# Substitutions in a nanobody against a Bacteroidales nucleotidyltransferase

The target was a nucleotidyltransferase from Bacteroidales.

Target sequence: MSERDSIIQHLIEALPAFPIKKAWLFGSYAEGTATKDSDVDLLVTYDNEENISLFTIGGIISNLSDIIGKAVDIVEEDCLLPFARKSVDATKILIYERST

Starting nanobody, numbered sequentially along the chain: DVQLVESGGGLVQPGGSLRLSCAASGRTFGLDQMGWFRQAPGKAREFVVAIDKDGETLDAVSLEGRFTISRDNAKNTVYLQINSLRPEDTAVYYCASEDEEIVNTRGRRRPSSYWGQGTLVTVSS

Folding the sequences together gives this model.
């Protein structure tokens, strides 16, 4: 199992415990350019955005980083900067979507 | 328009305890969550603990309850009690706060967040 496949599997198992509706892998792990020192970049939407604070986000980052053993960054889909959107949309990989 | 001032940092020995304070001033009505992050040298800032205006708390799992937050709403002040201090707790501790969330017809608007300048905690080995 590749490192990327292992990271994705751990994320799929961990993400249901958090208030995340959808998650995509993006950045170097999605593009195939990651090194051992690369962060794991997640693009997300939340189940209920009115209950999401910087502290909630901080808690998610801390827990995911501990679980997968790598630094995790989270970017909300609505907050993705325009200059990055084309590249991210072209390479992002949907890894989790909560059933409704 | 909100200023957060941390105090109480310093040098402590391993196994010791320390109490940090964060006083909010300026426009303090409408603040909801207050809490603490920390940043060790050469590391990313990490979440420690938070408390909302109703007293509900959220902790970082890796800290295993050694960090206790409390809040005095009358003084707009939060406290961080740090017990069983370890050398890896050495960091600059930042107080942070958010306004109450505002919802509009197009969905949730992100609340404003505020940060203090930080207070250094050093745990000698």

Computation, rather than experiment, supplied every structure and binding outcome described here.

## Round 1: A50T/K53R

Judged against the baseline (the best design so far, here the starting nanobody), A50T/K53R conferred diminished predicted binding. In the binder's CDR2, A50 had packed against target F55, while K53 had no stable partner. The variant could not be placed reliably on the target, so its contacts offered no explanation.

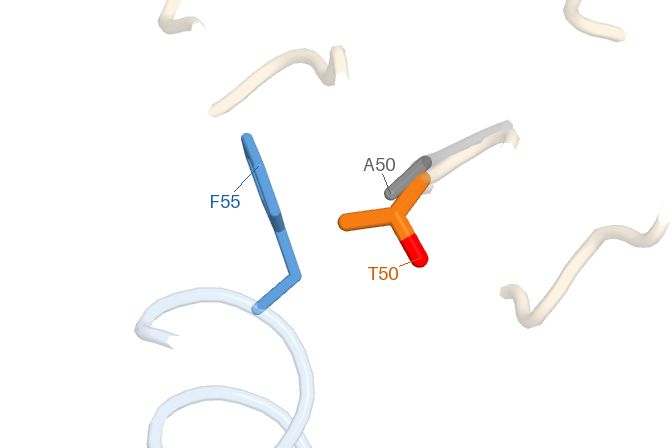
A50T overlaid on the baseline pose near target F55, with the old side chain gray, the new one orange and target residues blue. In every panel, a dashed line is a polar contact in that particular model; the text follows the consensus of the predictions, so the two can differ.

## Round 2: G35S/A50G

Under G35S/A50G, predicted binding was far worse. Binder G35, in CDR1, had grazed target F55, the ring on which A50 rested. Glycine at position 50 removed a packing methyl group, and serine at 35 introduced a hydroxyl near a nonpolar surface. Either may have contributed, but no dependable binding mode emerged.

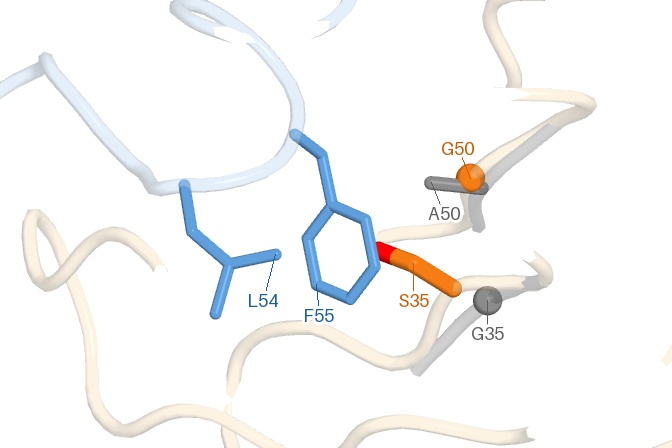
G35S/A50G overlaid on the baseline pose, with target L54 and F55.

## Round 3: R108V/R110P

Between the baseline and the R108V/R110P variant, the better predicted binder was the baseline. In CDR3, R108 had lain against target E49, and R110 had formed a salt bridge with target E76. The variant's placement was uncertain, plausibly because neither valine nor proline can complement these acidic residues.

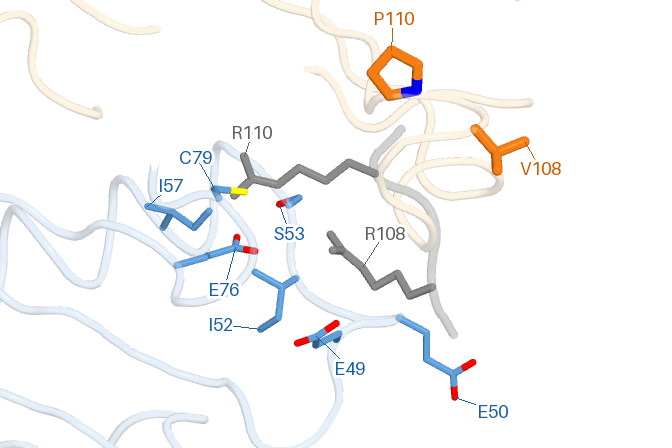
R108V/R110P overlaid on the baseline pose, with target residues including E49 and E76.

## Round 4: A96L/V103R

In the presence of A96L/V103R, modelled binding appeared diminished. Within CDR3, A96 had packed against target F55, and V103 had only brushed target E50. Leucine may have crowded the ring, but without a reliable complex its effect could not be separated from that of the arginine.

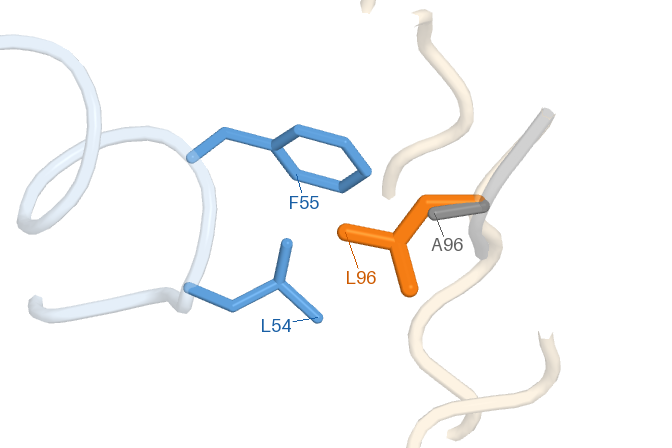
A96L overlaid on the baseline pose, with target L54 and F55.

## Round 5: G35V/R108N

G35V/R108N was expected to weaken binding. It put a branched side chain near target F55 and replaced the arginine on target E49 with a shorter, neutral residue. Crowding and lost charge were both possible causes, although the variant's orientation remained unresolved.

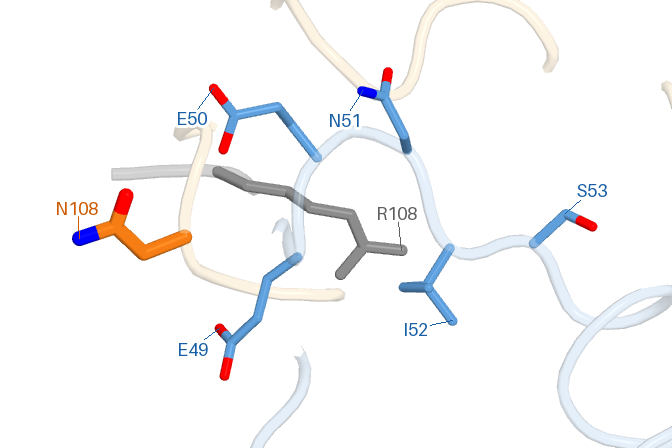
R108N with target residues E49 to S53.

## Round 6: G35R/R110S

Modelling suggested that, upon G35R/R110S, the binder lost affinity. Serine could not preserve the salt bridge to target E76, and a long, charged arginine may have fitted poorly beside target F55. No trustworthy structure was obtained to distinguish these explanations.

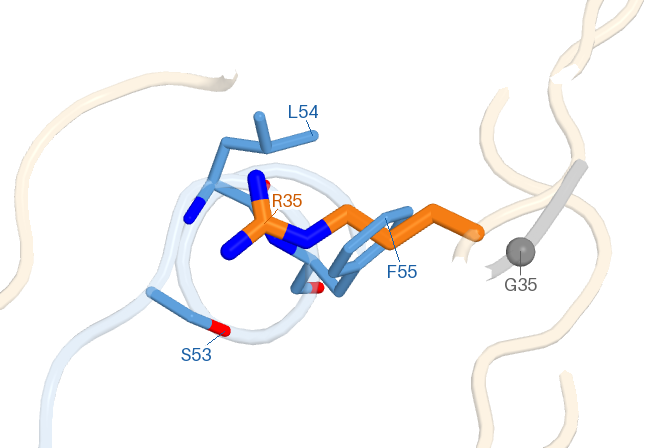
G35R overlaid on the baseline pose, with target S53, L54 and F55.

## Round 7: G35L/S97W

Relative to the baseline, G35L/S97W conferred weaker predicted binding. Binder G35 and the CDR3 residue S97 had both made marginal contact with target F55. Enlarging them together gave no well-defined complex, suggesting that hydrophobic bulk alone was insufficient there. The starting nanobody remained the baseline.

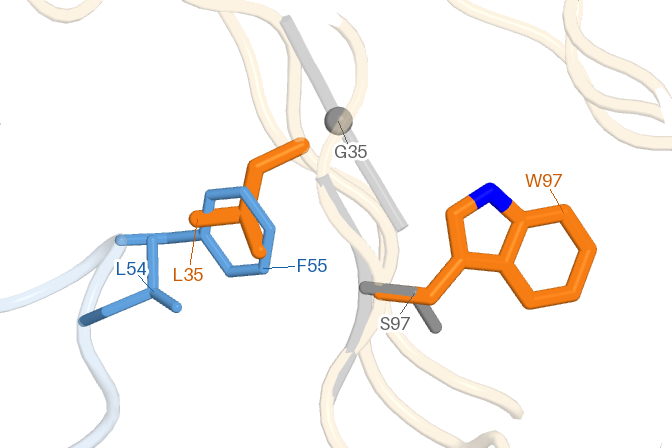
G35L/S97W overlaid on the baseline pose, with target L54 and F55.

## Round 8: Q33H/D52S

Under Q33H/D52S, predicted binding was better, and the variant became the baseline. In CDR1, Q33 had hydrogen-bonded to target S53 and packed against F55, whereas H33 lay against target N51 and S53. In CDR2, D52 had lacked a consistent partner, but S52 touched target N51 and hydrogen-bonded to it. A small hydroxyl may have suited that amide, although neither substitution was tested alone.

The binder also shifted. Its E56 reached target N51 and its L58 reached target F18, while its D54 approached the like-charged target E50. Binder F37 lost contact with target L54, and binder F47 with target F55 and G58.

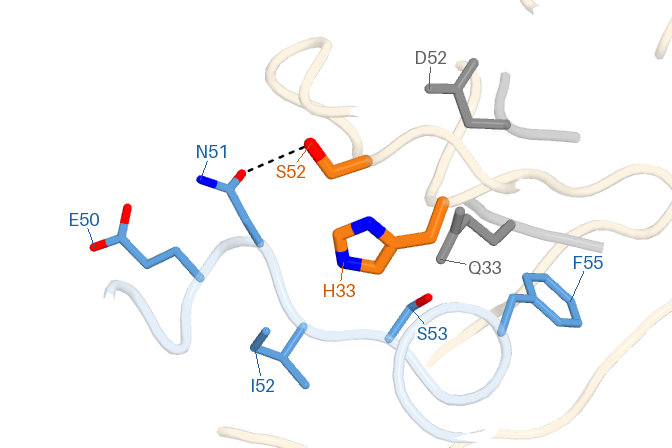
Q33H/D52S with target residues including N51, S53 and F55.

## Round 9: A50T/K53R

Of the new baseline and its A50T/K53R variant, the better predicted binder was the variant, which was carried forward. Binder T50 kept the packing against target F55, and R53 gained a hydrogen bond to the backbone of target E50. Binder E56, L58 and S113 lost contacts with target N51, T56 and F55, respectively. The same pair had been unfavorable in round 1, so its benefit probably depended on the shift that accompanied Q33H/D52S.

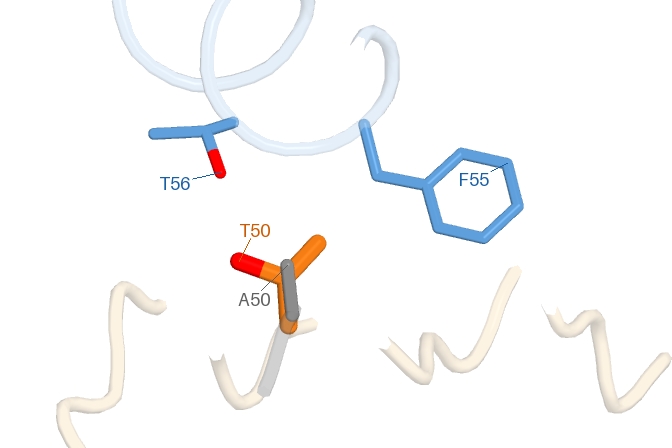
A50T with target F55 and T56.

## Round 10: L58G/R109N

With L58G/R109N present, modelled binding appeared greatly diminished. L58, in CDR2, had covered target F18, G59 and I60, and R109, in CDR3, had hydrogen-bonded to the backbone of target E49. The variant found no convincing position. Glycine's inability to cover that hydrophobic patch was a plausible cause, though loss of the arginine may also have mattered.

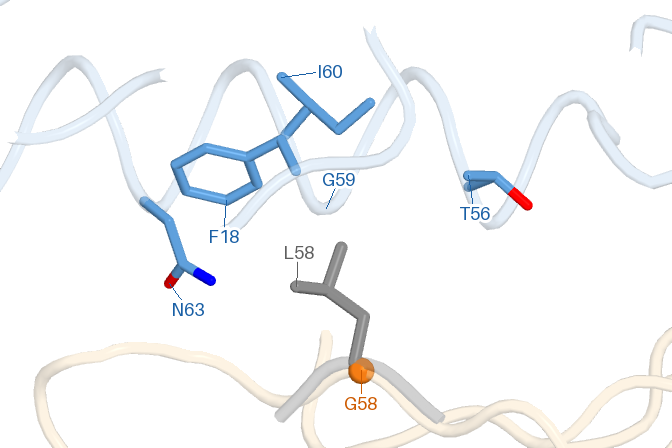
L58G overlaid on the baseline pose, with target residues including F18, G59 and I60.

## Round 11: R53Q/P111E

R53Q/P111E was expected to weaken binding. Binder Q53 lost the arginine's hydrogen bond to the target E50 backbone and only skimmed E50 and N51. In CDR3, P111 had packed against target L54, whereas E111 made glancing contact with target I52, S53 and L54. A carboxylate was presumably a poorer neighbor for leucine than the nonpolar proline ring.

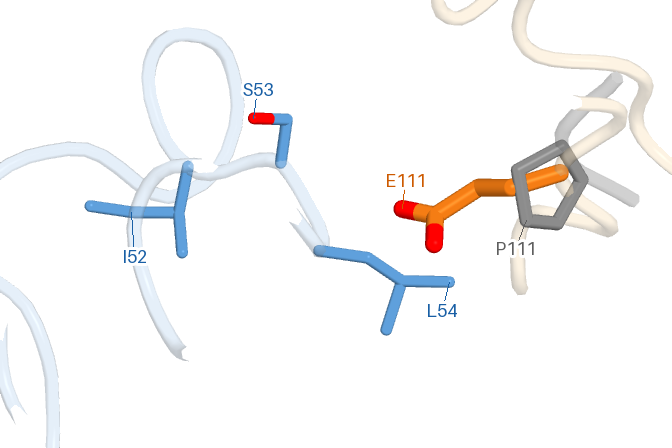
P111E with target I52, S53 and L54.

## Round 12: S97L/E98K

Modelling suggested that, upon S97L/E98K, the binder lost considerable affinity. E98, in CDR3, had lain along target S53, L54 and F55 and hydrogen-bonded to the L54 backbone. The variant bound in a different orientation, with K98 forming a hydrogen bond to target N63 and a salt bridge to D66, while L97 lost the serine's faint contact with target F55. The new bonds apparently did not compensate for losing the original arrangement.

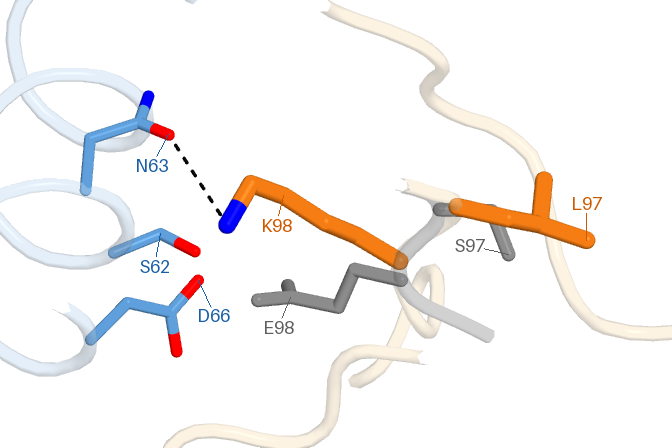
S97L/E98K with target S62, N63 and D66, the old binder overlaid on the new pose.

## Round 13: D54E/R109I

Judged against the baseline, D54E/R109I conferred diminished predicted binding. In CDR2, E54 still touched target N51 but brought its charge close to target E50. Binder I109 lost the hydrogen bond to the target E49 backbone. Repulsion, the missing bond or both may have outweighed a regained contact between binder E56 and target N51.

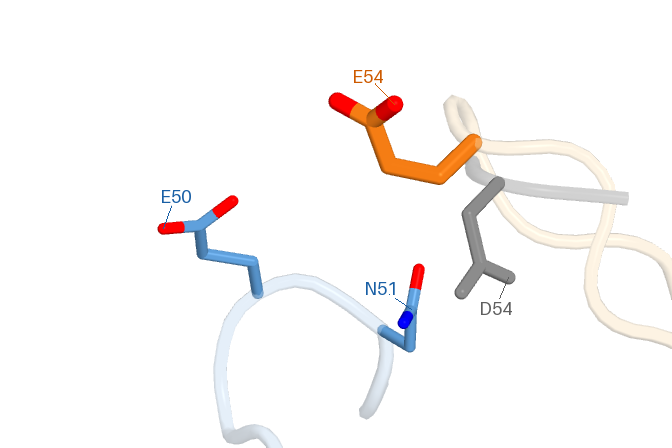
D54E with target E50 and N51.

## Round 14: G35A/S52I

Under G35A/S52I, predicted binding was essentially unaffected, and the baseline was kept. Binder A35 packed against target F55, which glycine had only grazed, and I52 retained contact with target N51. Binder L58 gained target T56 but lost I60, while binder H33 and D54 both lost target N51. Gains and losses may have cancelled.

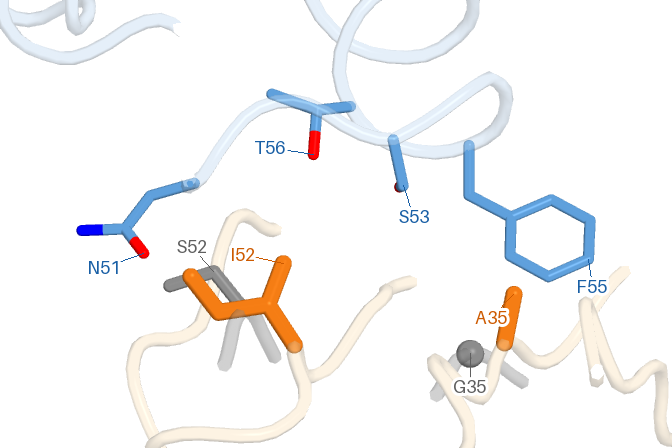
G35A/S52I with target N51, S53, F55 and T56.

## Round 15: G35A/S113T

Between the baseline and the G35A/S113T variant, the better predicted binder was the variant, which became the baseline. Binder A35 again met target F55, as did T113 in CDR3, where serine had made no lasting contact. Binder L58 also regained target T56.

Each substitution added a methyl group, plausibly tightening the fit around the ring, but neither was isolated. Alanine may have suited position 35 better than polar serine or the larger valine, arginine and leucine, although those were tried in the starting design with other partners.

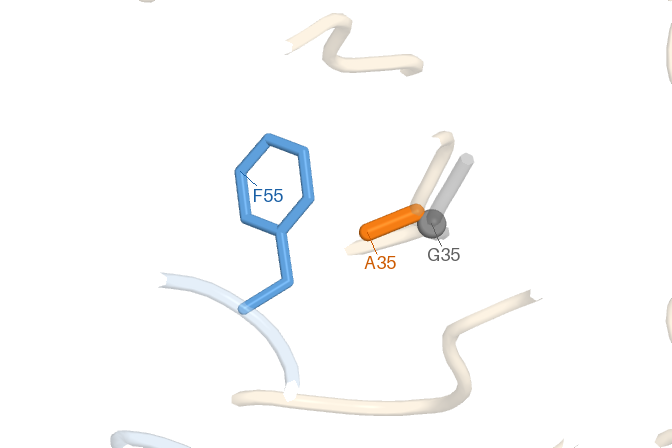
G35A with target F55.

## Round 16: D59N/E98P

In the presence of D59N/E98P, modelled binding appeared diminished. In CDR2, N59 preserved the hydrogen bond to target N63, which ran through the binder's backbone. P98 still touched target F55 but lost the contacts with S53 and L54, including the hydrogen bond. As in round 12, this suggested a need for a side chain able to accept a bond from the target backbone.

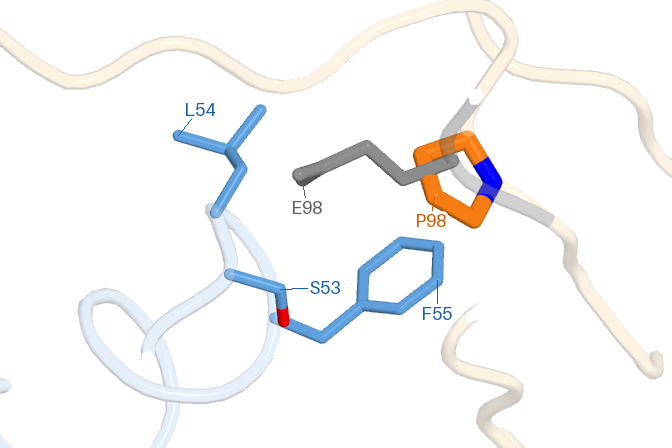
E98P with target S53, L54 and F55.

## Round 17: L31A/S97R

Modelling suggested that, upon L31A/S97R, the binder retained about the same affinity, and the pair was not adopted. Position 31, in CDR1, had no persistent target contact with either residue, and R97 merely brushed target F55, as serine had. This tolerance argued against size at position 97 as the sole explanation for rounds 7 and 12.

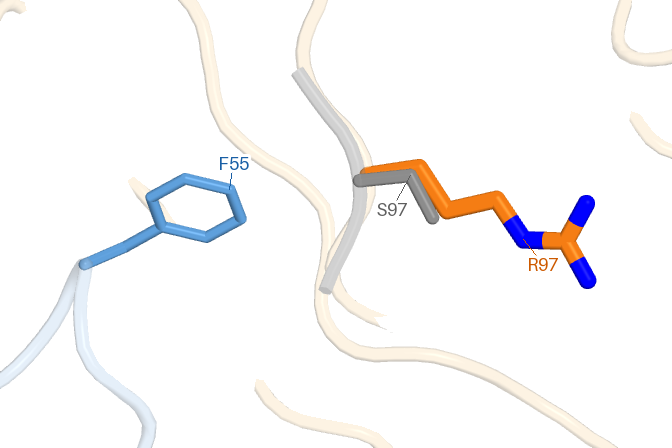
S97R with target F55.

## The final design: Q33H/G35A/A50T/D52S/K53R/S113T

The best design overall came from round 15. Its predicted binding was far better than that of the starting nanobody, and its interface was modelled with confidence.

Final sequence: DVQLVESGGGLVQPGGSLRLSCAASGRTFGLDHMAWFRQAPGKAREFVVTISRDGETLDAVSLEGRFTISRDNAKNTVYLQINSLRPEDTAVYYCASEDEEIVNTRGRRRPSTYWGQGTLVTVSS

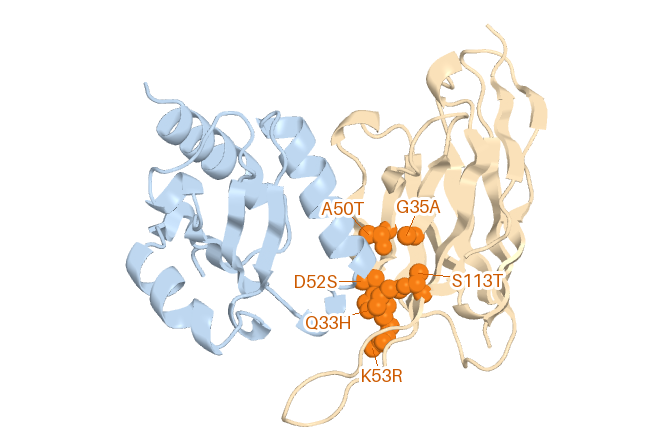
The final complex, with the target pale blue, the binder pale orange and side chains that differ from the start as orange spheres.

## What the predictions favored

The predictions favored a close enclosure of target F55, built from the binder's aromatic F37 and its small A35, T50, A96 and T113. Beside it, they favored glutamate at binder position 98, hydrogen-bonded to the target L54 backbone, and nonpolar P111 against the same leucine.

Around target N51, the preferred binder residues were polar, with histidine at 33 and serine at 52. Arginines at 53 and 109 were also in the favored design, although their bonds to the target backbone were not evident in the final interface. Hydrophobic binder L58 covered target F18, T56, G59 and I60, while the backbones of binder D59 and V61 hydrogen-bonded to target N63.

The predictions disfavored variants that replaced binder E98 with lysine or proline, stripped the side chain from position 50 or 58, exceeded alanine's size at 35 or 96, or placed glutamate at 54 or 111. Because substitutions came in pairs, these preferences remained inferences, and A50T/K53R showed that a pair's predicted effect could reverse once its neighbors had changed.